# Redesigning a minibinder for a Bradyrhizobium DUF2267 protein

The target is a DUF2267 domain-containing protein from Bradyrhizobium.

Target sequence: MSDEQAWDATATADELVEALKPLFADQAPEVVGAVLGQLLAVMVAGHCPELRDEAMKLVIDMARDLVPVEVEQLIEQGRVGEEWRGTKQ

Starting binder: MEGLSKDEKRRVLRHEARRGKLARLFELQVMSLKELKEELLKEGFTEEEAKEIIKEIEGNVPEAVLKEVFK

Here is the predicted structure of the unmutated complex.
């Protein structure tokens, strides 16, 4: 995958995420969690058995790295206070 | 880069969090499709039939697999 392809994929992912957010807006948090877990499972199941753990870990690690970016956006939008950032200890 | 808007800075940060992992996910998908093709040939499908099932992957591999999985 080239750097241009990676940049295009990130832009597409951002667009899809924004399109999905309204679908979740009125759903219970446990339902949103269940949907996300199943979608991850569907994506991972598309891999051969010996690669599934790595595919799952890559997505989970990506989410872990993205959480601070999403938290800062919520703070900037006034949706939560700065205490939502937490400590980095 | 210091002249970027808040939205542009977030886009860059999301790209950085994703870029290496996206490249590896692409590789894992290519490898999985090769294994699937080999299994289809082993089960008696012709080369042409296996390619049709996988929608020949040269150039757009991740899209083809995701379409099958999310049907």

Every structure and binding outcome here is a computational prediction, and none has been measured.

1. K21Q and L28I change the binder's second helix, where Lys21 forms a salt bridge with target Asp65 and Leu28 rests on target Leu51, Glu54 and Ala55. The design scores about level with the parent (the best design so far), so neither substitution is kept. Gln21 hydrogen-bonds to Asp65 and Ile28 trades Leu51 for target His47, apparently fair exchanges.

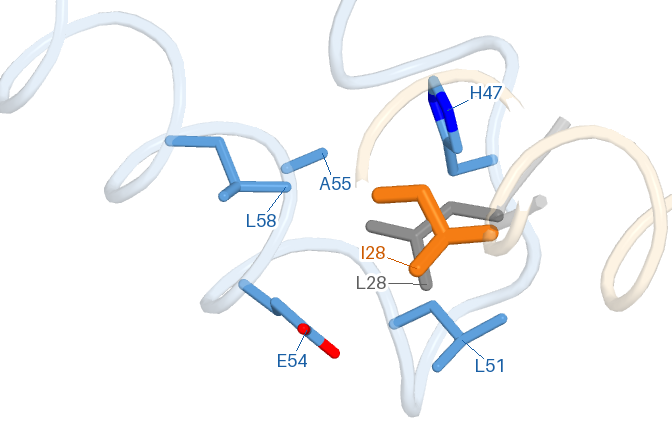
L28I near target His47, Leu51, Glu54 and Ala55, with the old side chain gray, the new one orange and target residues blue. The close-ups each come from a single predicted structure, whose polar contacts are dashed; only those that persist from model to model count as bonds in the text.

2. R19T and R24Y replace a loop arginine paired with target Asp3 and a second-helix arginine paired with target Glu54. This design is predicted to bind worse. Thr19 only grazes target Ala6, and Tyr24's hydrogen bond to Glu54 probably cannot make up for the lost salt bridges.

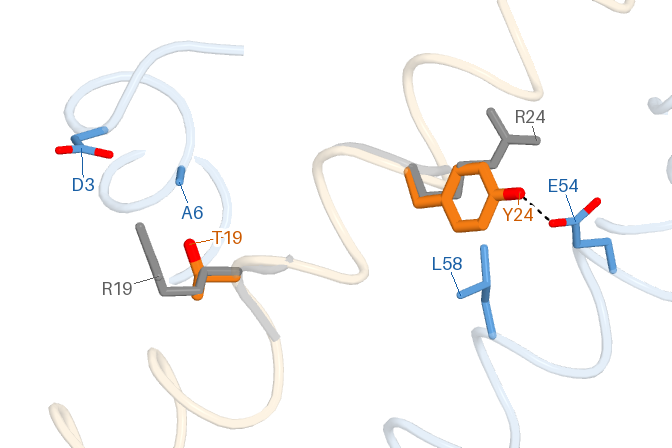
R19T and R24Y beside target Asp3, Ala6, Glu54 and Leu58.

3. L25P and F26L alter the second helix, where Leu25 nestles among target Met43, Ala55, Leu58 and Val59, and Phe26 touches target Met1. By the score, the result is far inferior. No reliable bound arrangement emerges, plausibly because proline, lacking a backbone amide hydrogen, disrupts the helix.

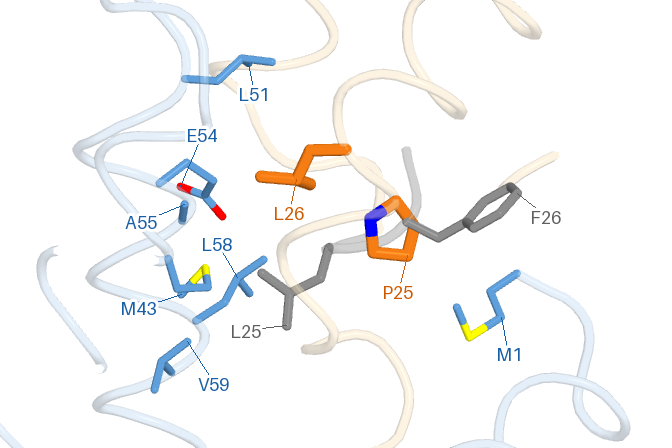
L25P and F26L with target Met1, Met43, Ala55, Leu58 and Val59.

4. M31E swaps a second-helix methionine lying against target Leu51 for glutamate. The design is predicted to bind better and becomes the parent. Glu31 still touches Leu51, while the distant binder Arg18 gains a hydrogen bond to target Thr10 and other contacts slip away. These shifts do not clearly explain the gain.

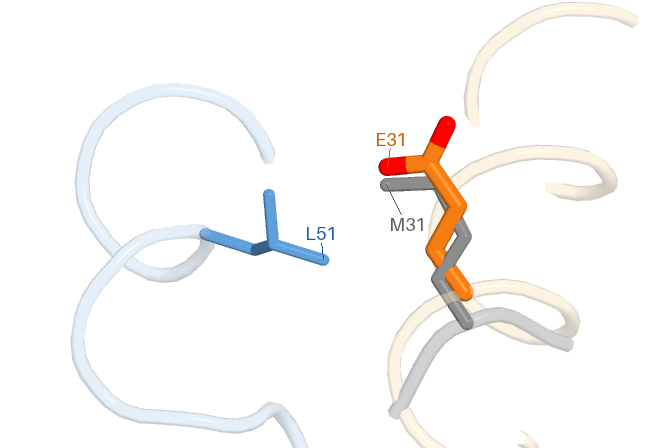
M31E next to target Leu51.

5. R10Q replaces a first-helix arginine that contacts target Gln73 and Glu76, and L22M a second-helix leucine touching target Met1. Predicted binding is essentially unchanged, and the parent stays. Met22 reaches target Ala9, Thr10 and Met62, perhaps offsetting the lost salt bridge to Glu76.

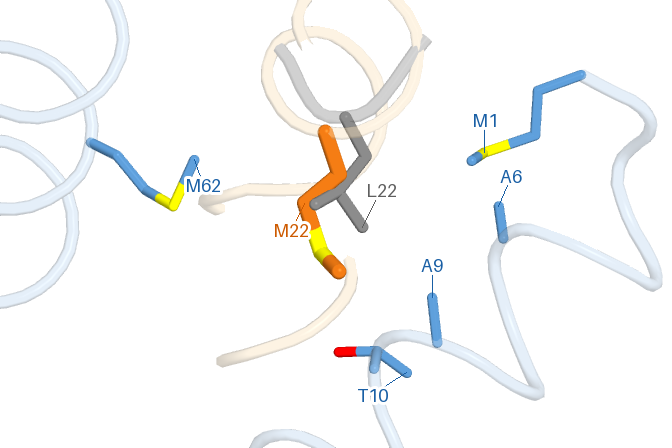
L22M among target Met1, Ala9, Thr10 and Met62.

6. L25R puts arginine where the binder's leucine meets target Leu58 and Val59. The design is inferior by the score. Arg25 leaves both to touch target Met43 and hydrogen-bond with His47, suggesting that a charged side chain is a poor match for this hydrophobic patch.

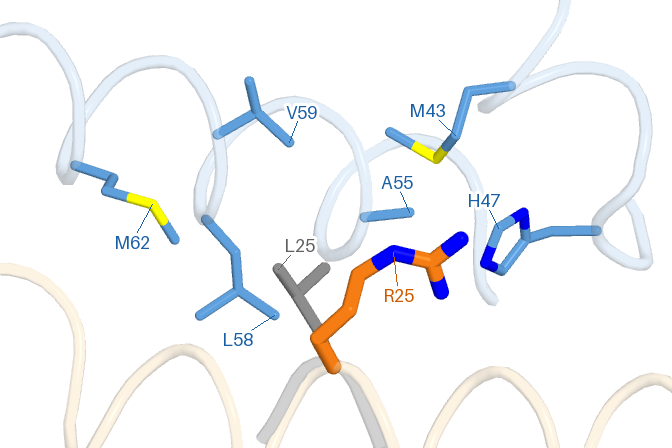
L25R amid target Met43, His47, Leu58 and Val59.

7. R14P changes a first-helix arginine that lies across target Leu66 and Val69 and bonds with Glu70 and Gln73, while R24Q changes the partner of target Glu54. The pair is predicted to bind far worse. The binder cannot be placed with confidence, and a proline-distorted helix and lost charge pairs are both possible causes.

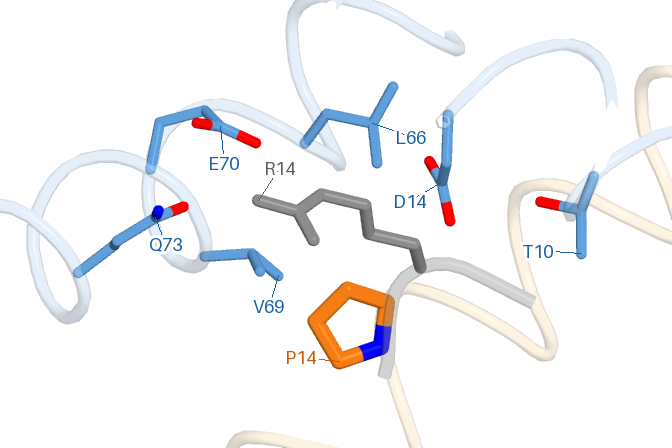
R14P, overlaid on the parent's pose, near target Leu66, Val69, Glu70 and Gln73.

8. R19A shortens a loop residue that brushes target Asp3 and Ala6, and L25F enlarges the leucine on target Leu58 and Val59. Predicted binding is worse. Ala19 has no lasting contact, whereas Phe25 adds target Met43 and Met62. The ring may fit awkwardly, or the loop's charge may be missed; the contacts alone do not say.

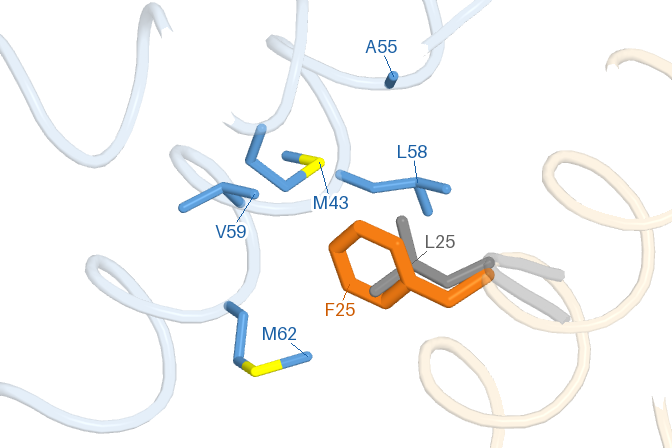
L25F against target Met43, Leu58, Val59 and Met62.

9. K21D reverses the charge facing target Asp65, and A64Q changes a fourth-helix residue with no stable target contact. The score puts this design below the parent. Gln64 hydrogen-bonds to target Gln5, but Asp21 loses its hold on target Asp61 and Met62 and is probably repelled by Asp65.

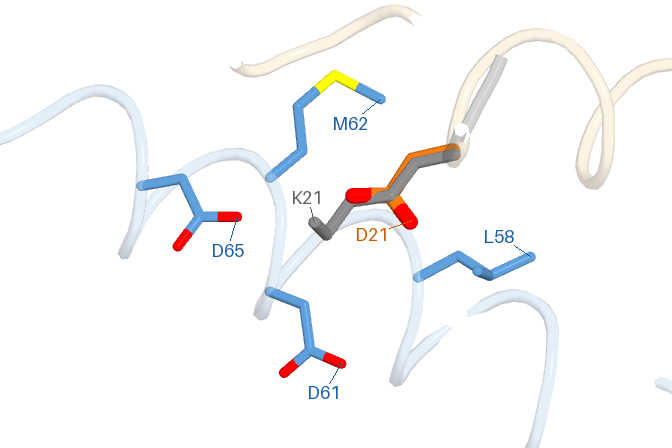
K21D facing target Leu58, Asp61, Met62 and Asp65.

10. R14K replaces the arginine paired with target Glu70, and E31H the glutamate on target Leu51. The score hardly moves, and neither is kept. Lys14 forms salt bridges with target Asp14 and Glu70, so it seems able to stand in for arginine here. His31 keeps the Leu51 contact.

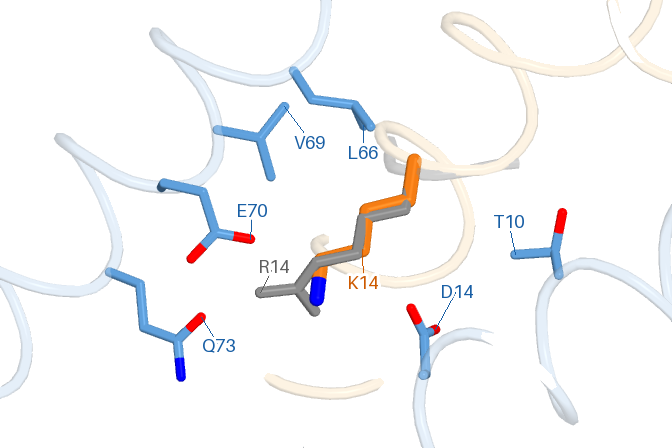
R14K near target Asp14, Leu66, Val69 and Glu70.

11. R14W changes the same partner of target Glu70, while Q29M replaces a second-helix glutamine that just reaches target His47. This design is predicted to bind worse. Met29 settles on His47 and Trp14 spreads over the target surface, but the Glu70 salt bridge disappears and binder Arg18 lets go of target Thr10. Those losses likely outweigh the added packing.

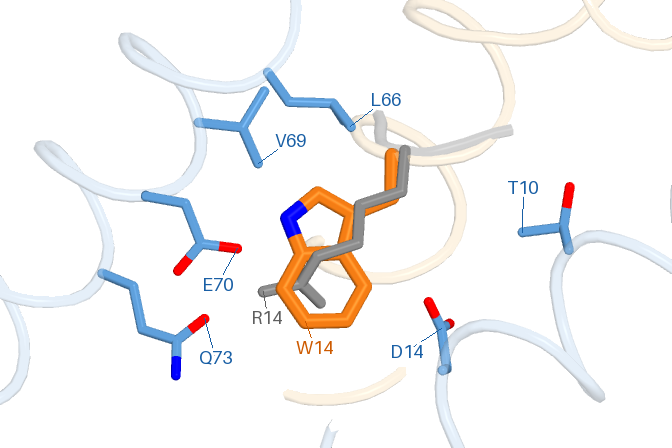
R14W over target Asp14, Leu66, Val69, Glu70 and Gln73.

12. H15Q and A17E sit in the first helix, where His15 touches target Ala6, Trp7 and Thr10, and Ala17 lies against target Asp65 and Leu66. The result is inferior by the score. Gln15 loses the histidine's hydrogen bond to Trp7, and Glu17 brings negative charge close to Asp65. Either could be responsible.

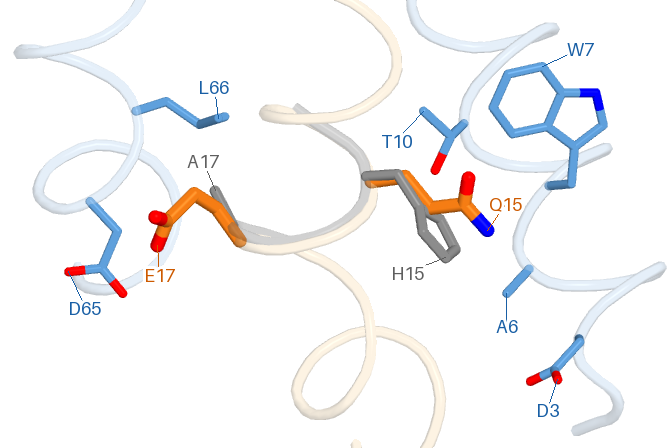
H15Q and A17E with target Ala6, Trp7, Thr10, Asp65 and Leu66.

13. R14K and K21L change the binder residues paired with target Glu70 and Asp65, respectively. Predicted binding is far worse, with no trustworthy model of the complex. Since R14K is tolerated in design 10, suspicion falls on Leu21, whose side chain can offer Asp65 neither a charge nor a hydrogen bond.

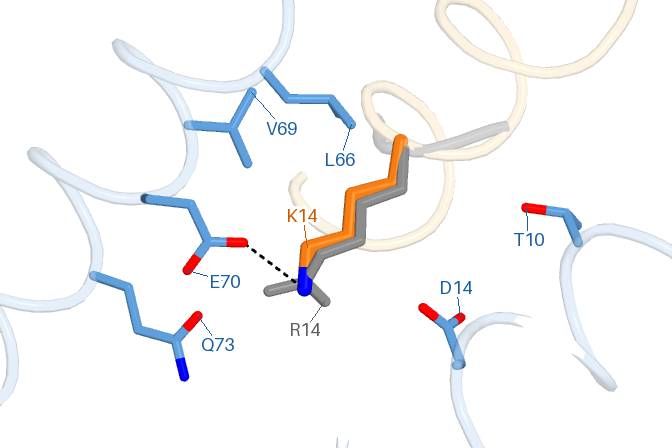
R14K beside target Asp14, Leu66, Glu70 and Gln73.

14. R10F and R18Y put rings on the first helix, where Arg10 pairs with target Glu76, and Arg18 bonds with target Thr10 and Asp14. Superior by the score, this design becomes the parent. Phe10 lies along target Glu72, Gln73 and Glu76, and Tyr18 covers target Thr10, Met62 and Leu66. Binder Arg11 also comes to rest on target Trp7, Ala11 and Asp14. The broader packing seems to outweigh the lost salt bridges, though neither substitution can be credited alone.

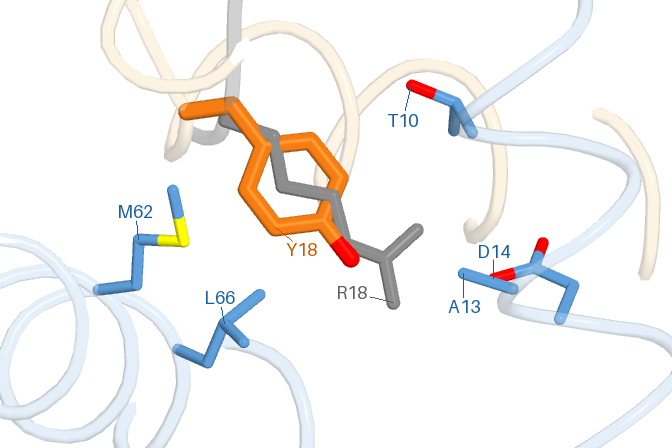
R18Y among target Thr10, Asp14, Met62 and Leu66.

15. F10L replaces the ring on target Glu72, Gln73 and Glu76, and L13M a first-helix leucine on target Val69. The design roughly ties with the parent, which stays. Leu10 touches only Gln73 and Met13 keeps Val69, suggesting some latitude at this end of the interface.

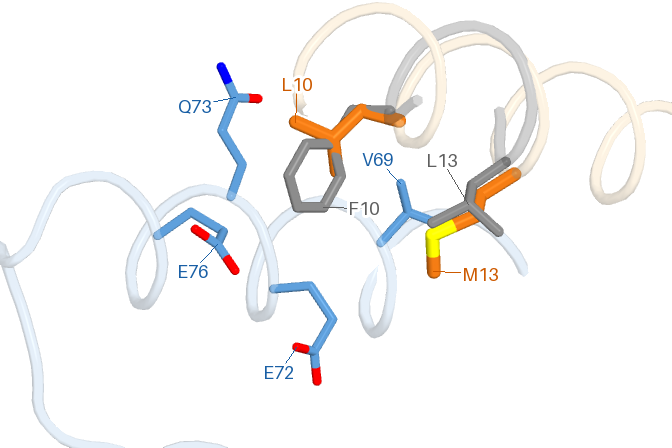
F10L and L13M along target Val69, Glu72, Gln73 and Glu76.

16. R14Y is the sole substitution, at an arginine that now bridges target Asp14 and Glu70. It is predicted to bind worse. Tyr14 hydrogen-bonds to target Glu70 and Gln73 and touches Leu66 and Val69, so the missing ingredient is most likely positive charge.

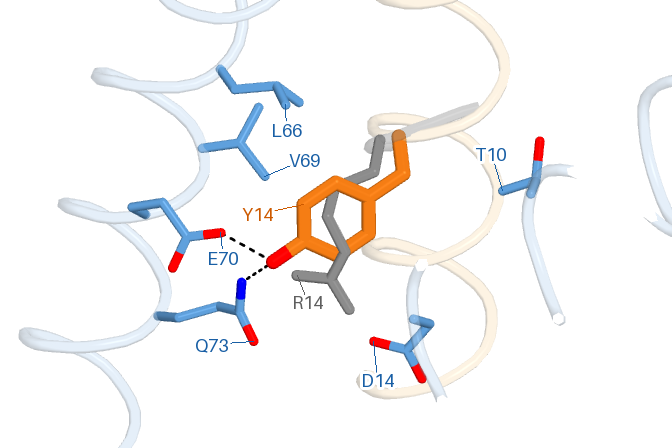
R14Y near target Asp14, Leu66, Val69, Glu70 and Gln73.

17. R14L replaces that arginine between target Asp14 and Glu70, and L22T a leucine now touching target Ala6. By the score, the design is inferior. Leu14 contacts only target Asp14, Thr22 merely skims target Met1 and Met62, and binder Phe10 loses some packing. The uncharged side chain at 14 is again a likely cause.

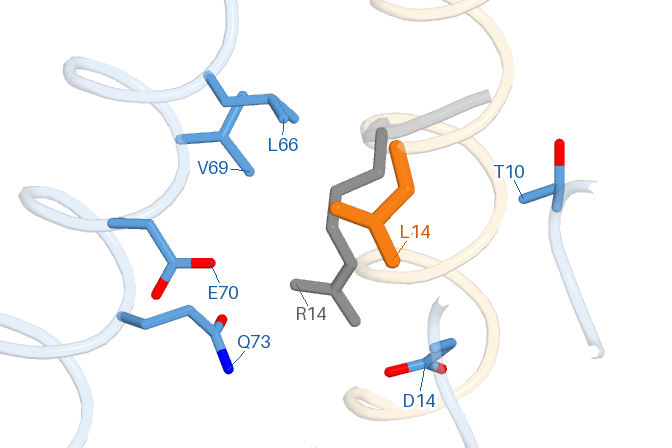
R14L with target Asp14, Leu66, Glu70 and Gln73.

18. K21R and S32T change the second helix, where Lys21 pairs with target Asp65, and Ser32 touches target His47 and hydrogen-bonds to the Cys48 backbone. The design is predicted to bind better, and both substitutions carry forward. Arg21 and Thr32 keep their predecessors' partners, so the contacts leave the gain unexplained.

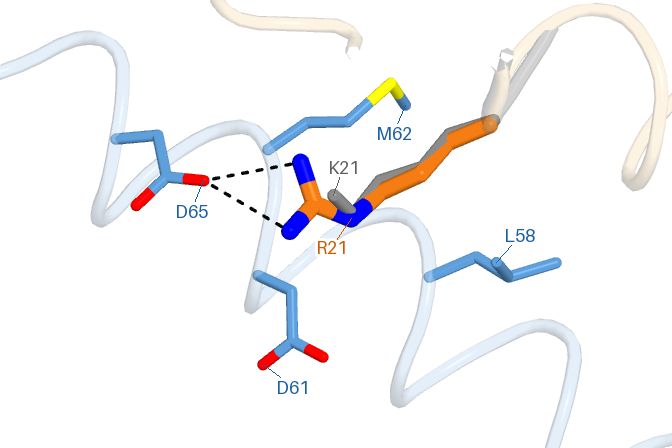
K21R facing target Leu58, Asp61, Met62 and Asp65.

19. Q29M replaces the glutamine grazing target His47, and E58R a third-helix glutamate with no persistent target contact. The result is superior by the score and becomes the parent. Met29 rests on His47, and Arg58 hydrogen-bonds to the backbone of target Gly46. Together they may secure this end of the interface, although their separate effects are unknown.

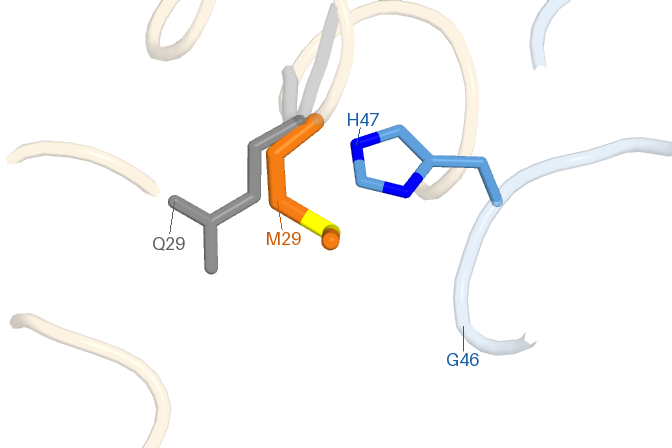
Q29M beside target Gly46 and His47.

Design 19 is the best overall. It carries R10F, R18Y, K21R, Q29M, M31E, S32T and E58R, has a confidently modelled interface, and is predicted to bind far better than the start.

Final binder: MEGLSKDEKFRVLRHEAYRGRLARLFELMVETLKELKEELLKEGFTEEEAKEIIKEIRGNVPEAVLKEVFK

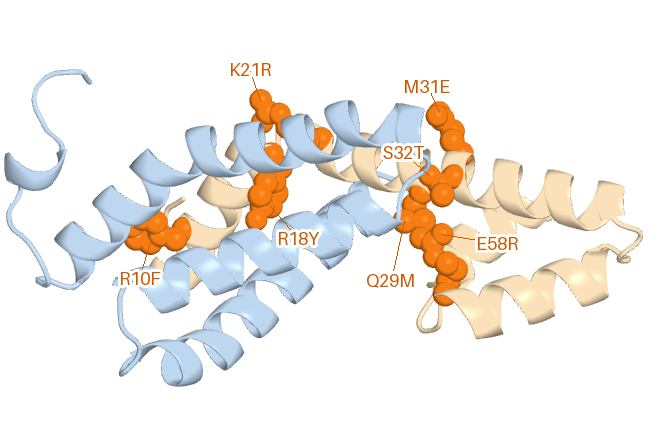
The final complex, with the target pale blue, the binder pale orange and side chains that differ from the start as orange spheres.

The predictions favor a binder whose first two helices cover the target's hydrophobic patches and pair with the acidic residues beside them. Binder position 14 does best with a positive charge between target Asp14 and Glu70. Position 21 favors a positive or hydrogen-bonding partner for target Asp65, and the best design keeps Arg24 opposite target Glu54. Leucine at 25, against target Leu58 and Val59, is unmatched by the alternatives tried.

Three pairs of binder residues are also favored: aromatic Phe10 and Tyr18 for broad packing, Arg21 with Thr32, and Met29 with Arg58 near target Gly46 and His47. Glutamate outscores methionine at 31 for no evident reason. The predictions argue against proline in the contacting helices, acidic side chains near target Asp65, and giving up the charge at binder position 14, even for extra packing.